# Tuning an antibody Fv against a charged face of HndB

How do you grip a surface where acids and bases sit side by side? This site on HndB, an NADP-reducing hydrogenase subunit from Anaerolineae, mixes glutamates with lysines and arginines, so a charge that suits one neighbor can repel the next. Every structure and outcome here is a model's prediction, with no experimental test behind it.

Target: MDRIRSLDDLKKAKDSALQKEREEAEKHRFQVRVSLGSCGIAVGAAETFEALERLIVEKEANGVLLKKVGCIGLCSLEPVIQVAETDRPQVTYGKVTPAVARRIFAEHIEKGLVVQEFVVEKI

Starting Fv: VH: EVKLVESGGGLVQPGGSLKLSCAASGIDFSKVILSWVRQTPEKRLEWVAYIRGVSGSTYYPDTVKGRFTISRDNAKNSLYLQMSSLRSEDTAMYYCARLPTGFGSPRDKYVWGAGTTVTVSS VL: DIQMTQSPSSLSASLGGKVTITCKASQDIGDRLAWYQHKPGKGPRLLIQYSSTLQPDIPSRFTGSGSGRDYSFSISNLEPEDIAIYYCLQYFDDYTFGGGTQLEIK

Predicted starting complex, target first:
Amino acid sequence: MDRIRSLDDLKKAKDSALQKEREEAEKHRFQVRVSLGSCGIAVGAAETFEALERLIVEKEANGVLLKKVGCIGLCSLEPVIQVAETDRPQVTYGKVTPAVARRIFAEHIEKGLVVQEFVVEKI
Amino acid sequence: EVKLVESGGGLVQPGGSLKLSCAASGIDFSKVILSWVRQTPEKRLEWVAYIRGVSGSTYYPDTVKGRFTISRDNAKNSLYLQMSSLRSEDTAMYYCARLPTGFGSPRDKYVWGAGTTVTVSS
Amino acid sequence: DIQMTQSPSSLSASLGGKVTITCKASQDIGDRLAWYQHKPGKGPRLLIQYSSTLQPDIPSRFTGSGSGRDYSFSISNLEPEDIAIYYCLQYFDDYTFGGGTQLEIK
């Protein structure tokens, strides 16, 4: 809104942004990212995103932040989602239909157990 | 401030019935899972029911299934536990609680009431 | 059903000391473990969830650790206000509380 007038103003803006990021991370045990680039949309990633949205409401899952992201270079494995739980490695899942998304939600998100069957190995 | 206040406890004979109430404030009651938990005279804690916010689905352990019914009235911001066919082993302090879930925010308020006592004795 | 075995059932320790309480689950519970403090006349107070995540208003002298089936809870720099019964709670599949640990301070 107002122009930045000094190094002190810039530092305050940076510190405020860093605190906001920390607060968001503290509110959400999980961040779930759905690839919604052209490749993913063509094979049903929008339906996967909608299934996860519905699950979050139905399960009162206020510790889950659902995000849309672009293509991550794994088009042959779309729909792709990434699940990041606090203090645990991020897991990438491929071929995630709505039914698979429900299973990942029930096992990984609800119970903290990775669904190995759908884990994508590194490129 | 999230606050839960139980009422309705008392003395009842075996085979009798009793209805507990829990008044909630400081929370959108329709969007959270709420539970009844009891503490036995031996100081063991046991869940006896929980009800989901959105779906309204109810869950019970085998020890009370068929005898206890959890319900809620969102307009009154109230949770209920209808107990029937009461037994001496149901004697406990009964708490209304919001318990953690496997996907709940670590920053949410997971609180209990102070409890209401149920005594089942002849 | 998931069983939770909490040890010990009672503890006696000195002010300023440290105590450790353990809970063992009958199966892997994916860090879905909470620690509670219960004092007479009040409802239980949540201290830790997700095995090690301290609740905002809880002093850092309370700590939790563990994974899989084996979980630990410690209190350092013991204070008189820490006299209570402590319980673990698994919330992996429905709910199971540990048997409780009565803490006394001499």

Numbering runs sequentially along each chain. Each round was compared with the template, meaning the best design up to that point.

## Round 1: heavy R52W/R98K/G102T

Heavy R52, in CDR-H2, formed a salt bridge with target E60 and hydrogen-bonded to the backbone of target K59, despite lying against that like charge. In CDR-H3, R98 grazed target N62, and G102 grazed target F30 and I109.

The trio was predicted to destabilize the complex severely and was dropped. No reliable pose emerged. Tryptophan cannot replace the salt bridge, which may have mattered, though any of the mutations could be responsible.

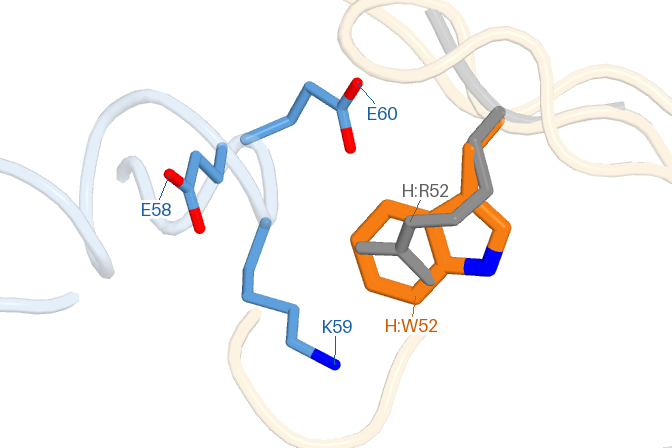
Heavy R52W laid onto the template's pose near target E58, K59 and E60, with the old side chain gray, the new one orange and target residues blue. Here and below, any dashes link polar atoms that lie close in one sampled model; some don't hold up in repeat predictions, and the text doesn't count them.

## Round 2: light G30D/D31E

Both CDR-L1 residues had only brushed target R88. Predicted stability was essentially unchanged, so the template stayed.

Both new acids formed salt bridges with R88, and light E31 also reached target R29. However, light D30 sat near target E85, and heavy V54 and F103 each lost a contact. These costs may have cancelled the gains, and exposed salt bridges often contribute little anyway.

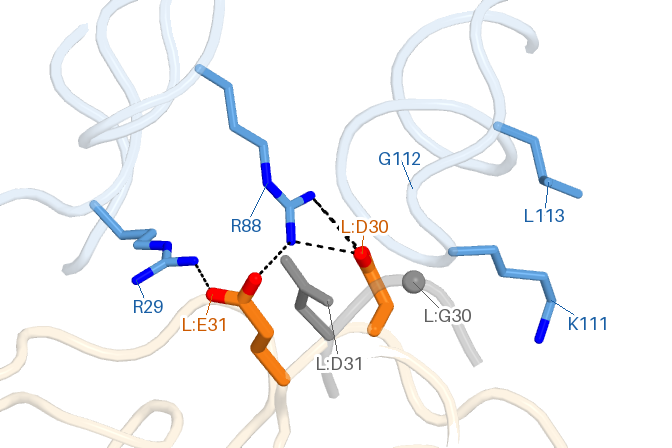
Light G30D/D31E with target R29, R88, K111, G112 and L113.

## Round 3: light S51A

Light S51, in CDR-L2, had no consistent contact with the target. Removing its hydroxyl was predicted to destabilize the complex, and serine was retained.

Alanine made no steady contact either. Elsewhere, heavy V54 lost touch with target E58, and light R32 no longer sat near target R88. These shifts offer no clear explanation.

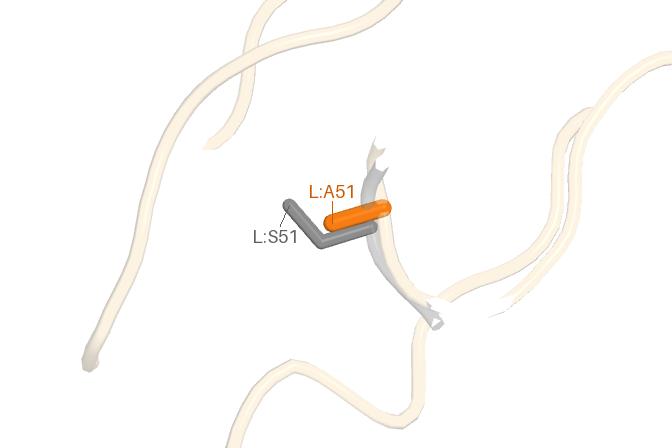
Light S51A, with no target residue close enough to draw.

## Round 4: heavy F103K

The ring of heavy F103, in CDR-H3, rested against target K59, E60, A61 and E110, while its backbone hydrogen-bonded to that of target G63.

Lysine brought a large predicted destabilization and was rejected. The Fv could no longer be placed with confidence. A long, charged side chain may have been hard to accommodate beside K59.

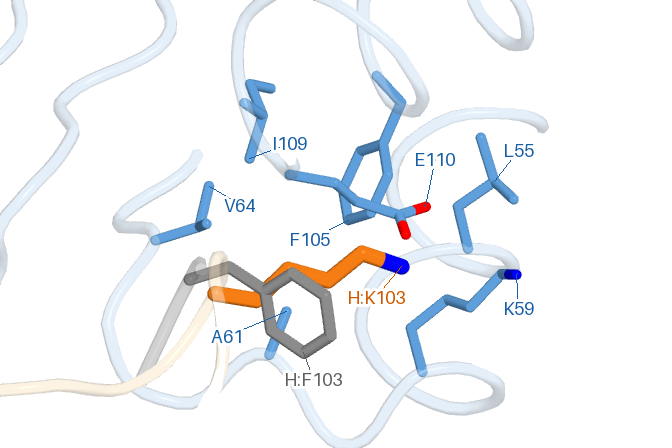
Heavy F103K laid onto the template's pose among target L55, K59, A61, V64, F105, I109 and E110.

## Round 5: heavy R107Y/D108H

Heavy R107 lay along target E26 and K27, forming a salt bridge with E26. Its CDR-H3 neighbor D108 hydrogen-bonded to target N62.

This pair was predicted to be strongly destabilizing and went no further. Without a dependable pose, the cause remained uncertain: two rings may have crowded the loop, or histidine may have failed to maintain the N62 bond.

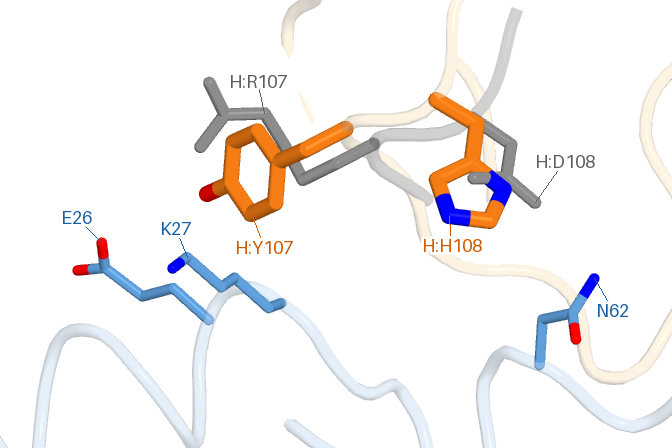
Heavy R107Y/D108H with target E26, K27 and N62.

## Round 6: heavy I33G/G102P and light F92Y

Heavy I33, in CDR-H1, just reached target E60, and heavy G102 skimmed target F30 and I109. Light F92, in CDR-L3, leaned on target K111.

Together, the mutations were predicted to stabilize the complex, and all three entered the template. Contacts changed little: G33 still brushed E60, P102 added a faint touch on target E110, Y92 stayed against K111, and heavy F103 lost its E60 contact. Proline may have stiffened CDR-H3 in a useful shape, but no mutation was tested alone.

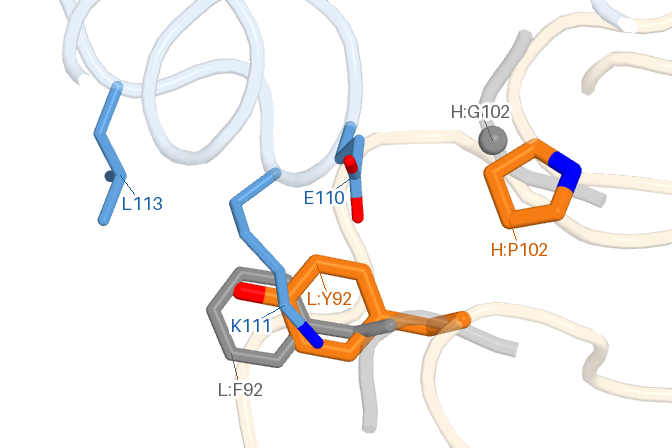
Light F92Y and heavy G102P with target E110, K111 and L113.

## Round 7: heavy G33R/F103W

Heavy G33 made marginal contact with target E60. Heavy F103 now sat against target K59, A61 and E110, still bonded to the G63 backbone.

Predicted stability fell sharply, leaving the template as it was. No trustworthy pose was found. Both mutations added bulk near the same target loop, so crowding was a plausible cause.

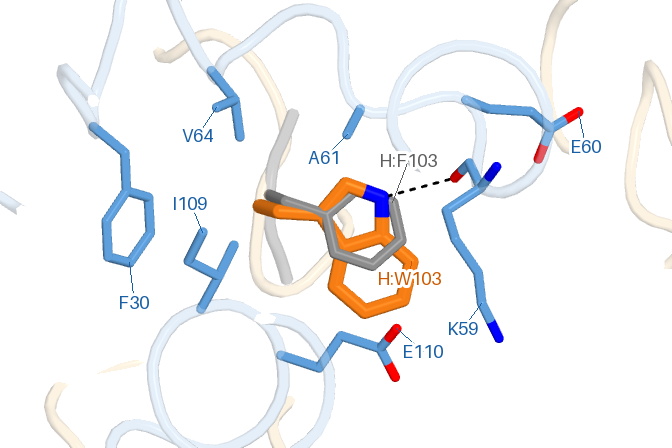
Heavy F103W with target F30, K59, E60, A61, V64, I109 and E110.

## Round 8: heavy V54R and light Y50W/T53W

Heavy V54, in CDR-H2, nestled against target V57 and E60 and hydrogen-bonded to E60 through its backbone. In CDR-L2, light Y50 lay against target R29, which light T53 only grazed.

The set was predicted to destabilize the complex and was discarded. R54 and W50 preserved the old contacts, and W53 reached target T86, but heavy P106 lost contact with target K27. The larger side chains may have nudged CDR-H3 out of place.

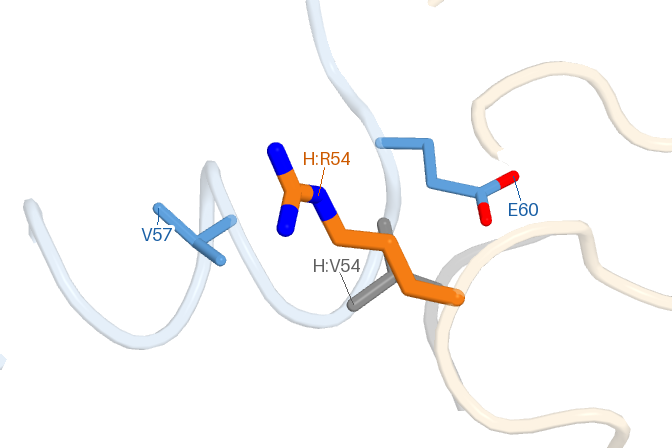
Heavy V54R with target V57 and E60.

## Round 9: heavy G104D/P106K

Within CDR-H3, G104 lightly touched target N62 and G63, while P106 sat against target K27 and H28.

A major destabilization was predicted, so neither mutation was kept. The binding pose became uncertain. Glycine and proline both shape turns, and replacing them may have distorted the loop; lysine could also have been repelled by K27.

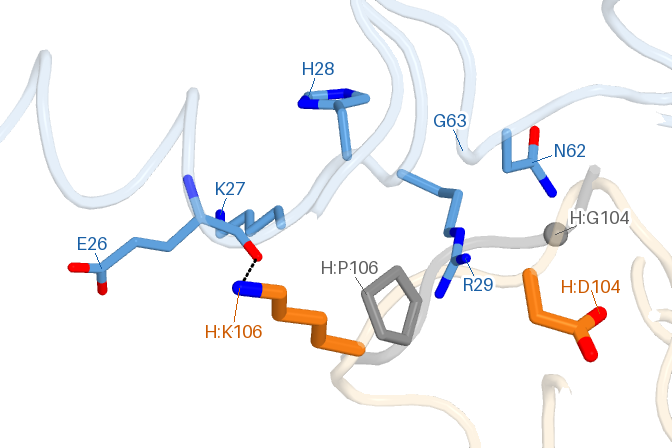
Heavy G104D/P106K with target E26, K27, H28, R29, N62 and G63.

## Round 10: heavy V54I and light R32K/Y50F

Light R32, in CDR-L1, formed a salt bridge with target E85 and a hydrogen bond to the backbone of target I109. Heavy V54 contacted target V57 and E60, and light Y50 contacted target R29.

Although conservative, these mutations were predicted to destabilize the complex, and the template stood. I54 and F50 retained their contacts. K32 kept the salt bridge but lost the backbone bond and sat near the like charge of R29. That suggested arginine's broader guanidinium mattered, without isolating it.

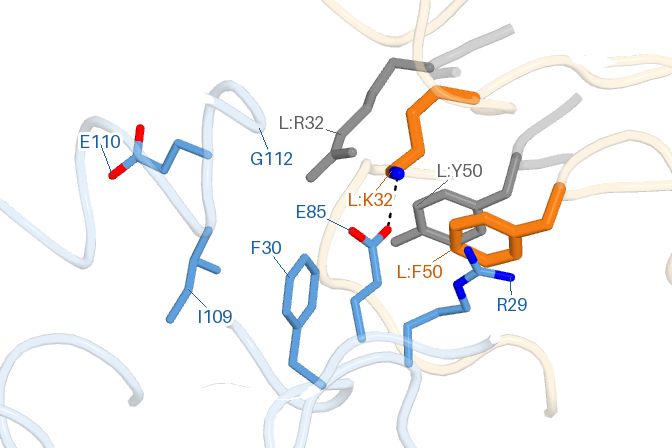
Light R32K/Y50F with target R29, F30, E85, I109, E110 and G112.

## Round 11: heavy V54K

Here the valine touching target V57 and E60 was replaced on its own. Lysine was predicted to destabilize the complex substantially and was not adopted.

The backbone bond to E60 survived, but the close fit against both residues vanished, with no salt bridge in return. Arginine and isoleucine had preserved that fit in variants that suffered less, so its loss was a likely cause.

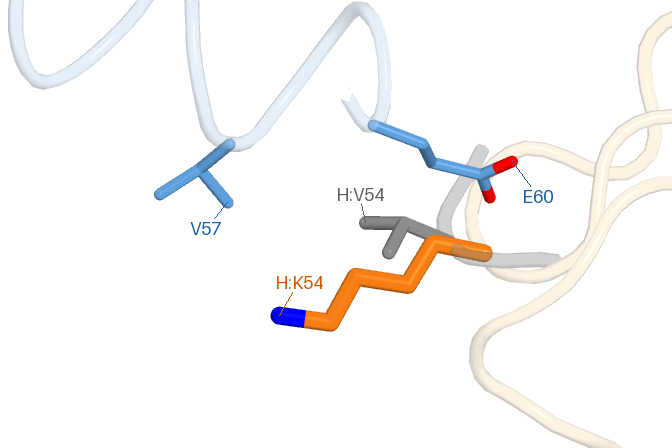
Heavy V54K with target V57 and E60.

## Round 12: heavy S105W and light Y50L

Heavy S105 hydrogen-bonded to the backbone of target K27 and tucked against target N62, bonding to it through its own backbone. Light Y50 rested on target R29.

The prediction was a steep loss of stability, and both mutations were set aside. No convincing pose remained. Tryptophan probably could not fill serine's small polar niche, while leucine removed a ring suited to lying against arginine.

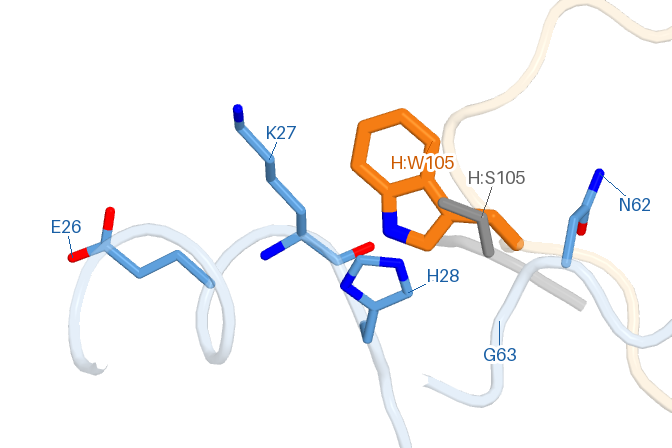
Heavy S105W with target E26, K27, H28, N62 and G63.

## Round 13: heavy F103G

This mutation removed the ring touching target K59, A61 and E110. It was predicted to stabilize the complex, and glycine joined the template.

The ring's contacts disappeared, but the backbone bond to target G63 held. Light R32 gained a hydrogen bond to the E110 backbone and contact with target K111. Removing bulk may have let the Fv settle closer, consistent with the poor showing of the lysine and tryptophan variants.

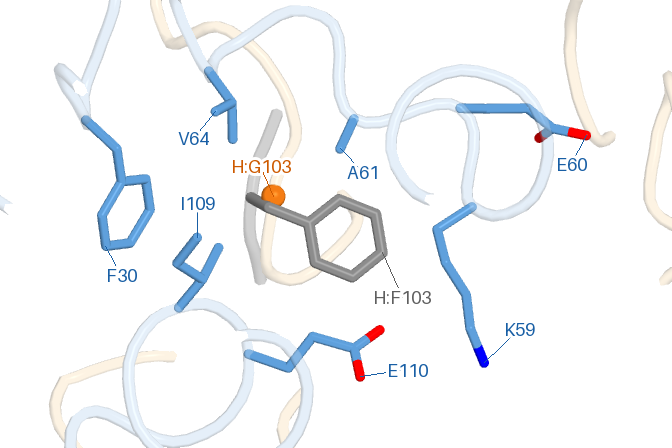
Heavy F103G with target F30, K59, E60, A61, V64, I109 and E110.

## Round 14: heavy S55T/R107I

Heavy S55, in CDR-H2, had no lasting target contact. Heavy R107 lay against target E26 and K27, with its salt bridge to E26.

The complex was predicted to be more stable with this pair, which was carried forward. T55 met target E58, and heavy R52 regained its bond to the target K59 backbone. I107 kept contact with E26 and K27 without the salt bridge, suggesting that nonpolar contact sufficed there. Either mutation could have supplied the gain.

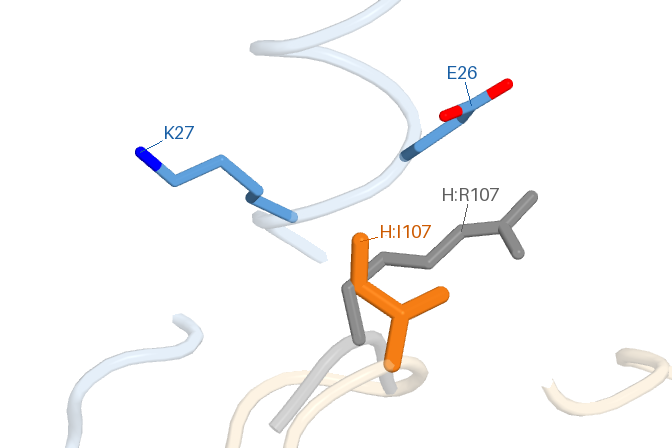
Heavy R107I with target E26 and K27.

## What this target wants

The best design combined heavy I33G/S55T/G102P/F103G/R107I with light F92Y. It was predicted to form a far more stable complex than the starting Fv, with a confidently modelled interface.

Final Fv: VH: EVKLVESGGGLVQPGGSLKLSCAASGIDFSKVGLSWVRQTPEKRLEWVAYIRGVTGSTYYPDTVKGRFTISRDNAKNSLYLQMSSLRSEDTAMYYCARLPTPGGSPIDKYVWGAGTTVTVSS VL: DIQMTQSPSSLSASLGGKVTITCKASQDIGDRLAWYQHKPGKGPRLLIQYSSTLQPDIPSRFTGSGSGRDYSFSISNLEPEDIAIYYCLQYYDDYTFGGGTQLEIK

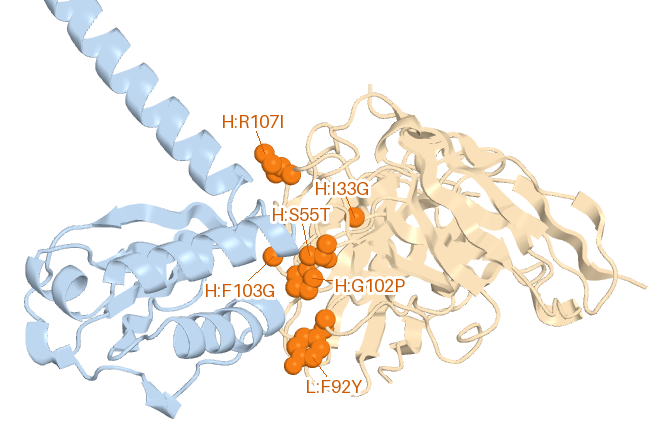
The final complex, with the target pale blue, the binder pale orange and side chains that differ from the start as orange spheres.

The predictions favored a compact CDR-H3 beside target N62 and G63: glycine at heavy 103 for a backbone bond without bulk, and small polar S105 and D108 for hydrogen bonds. Heavy P102 met target E110, while P106 and nonpolar I107 covered target E26 to H28. In CDR-H2, the favored arrangement paired R52 with target E60, bonded the G53 and V54 backbones to that glutamate, and set small, branched V54 and T55 against target V57 and E58.

On the light chain, the models favored R32 linking target E85 with the I109 and E110 backbones, D31 pairing with target R88, and aromatic Y50 and Y92 against target R29 and K111. Many of these preferences rested on grouped mutations or retained contacts.

The predictions argued most directly against lysine at heavy 54 or 103 and alanine at light 51, and more tentatively against large rings in CDR-H3. Extra salt bridges from CDR-L1 brought no net predicted benefit.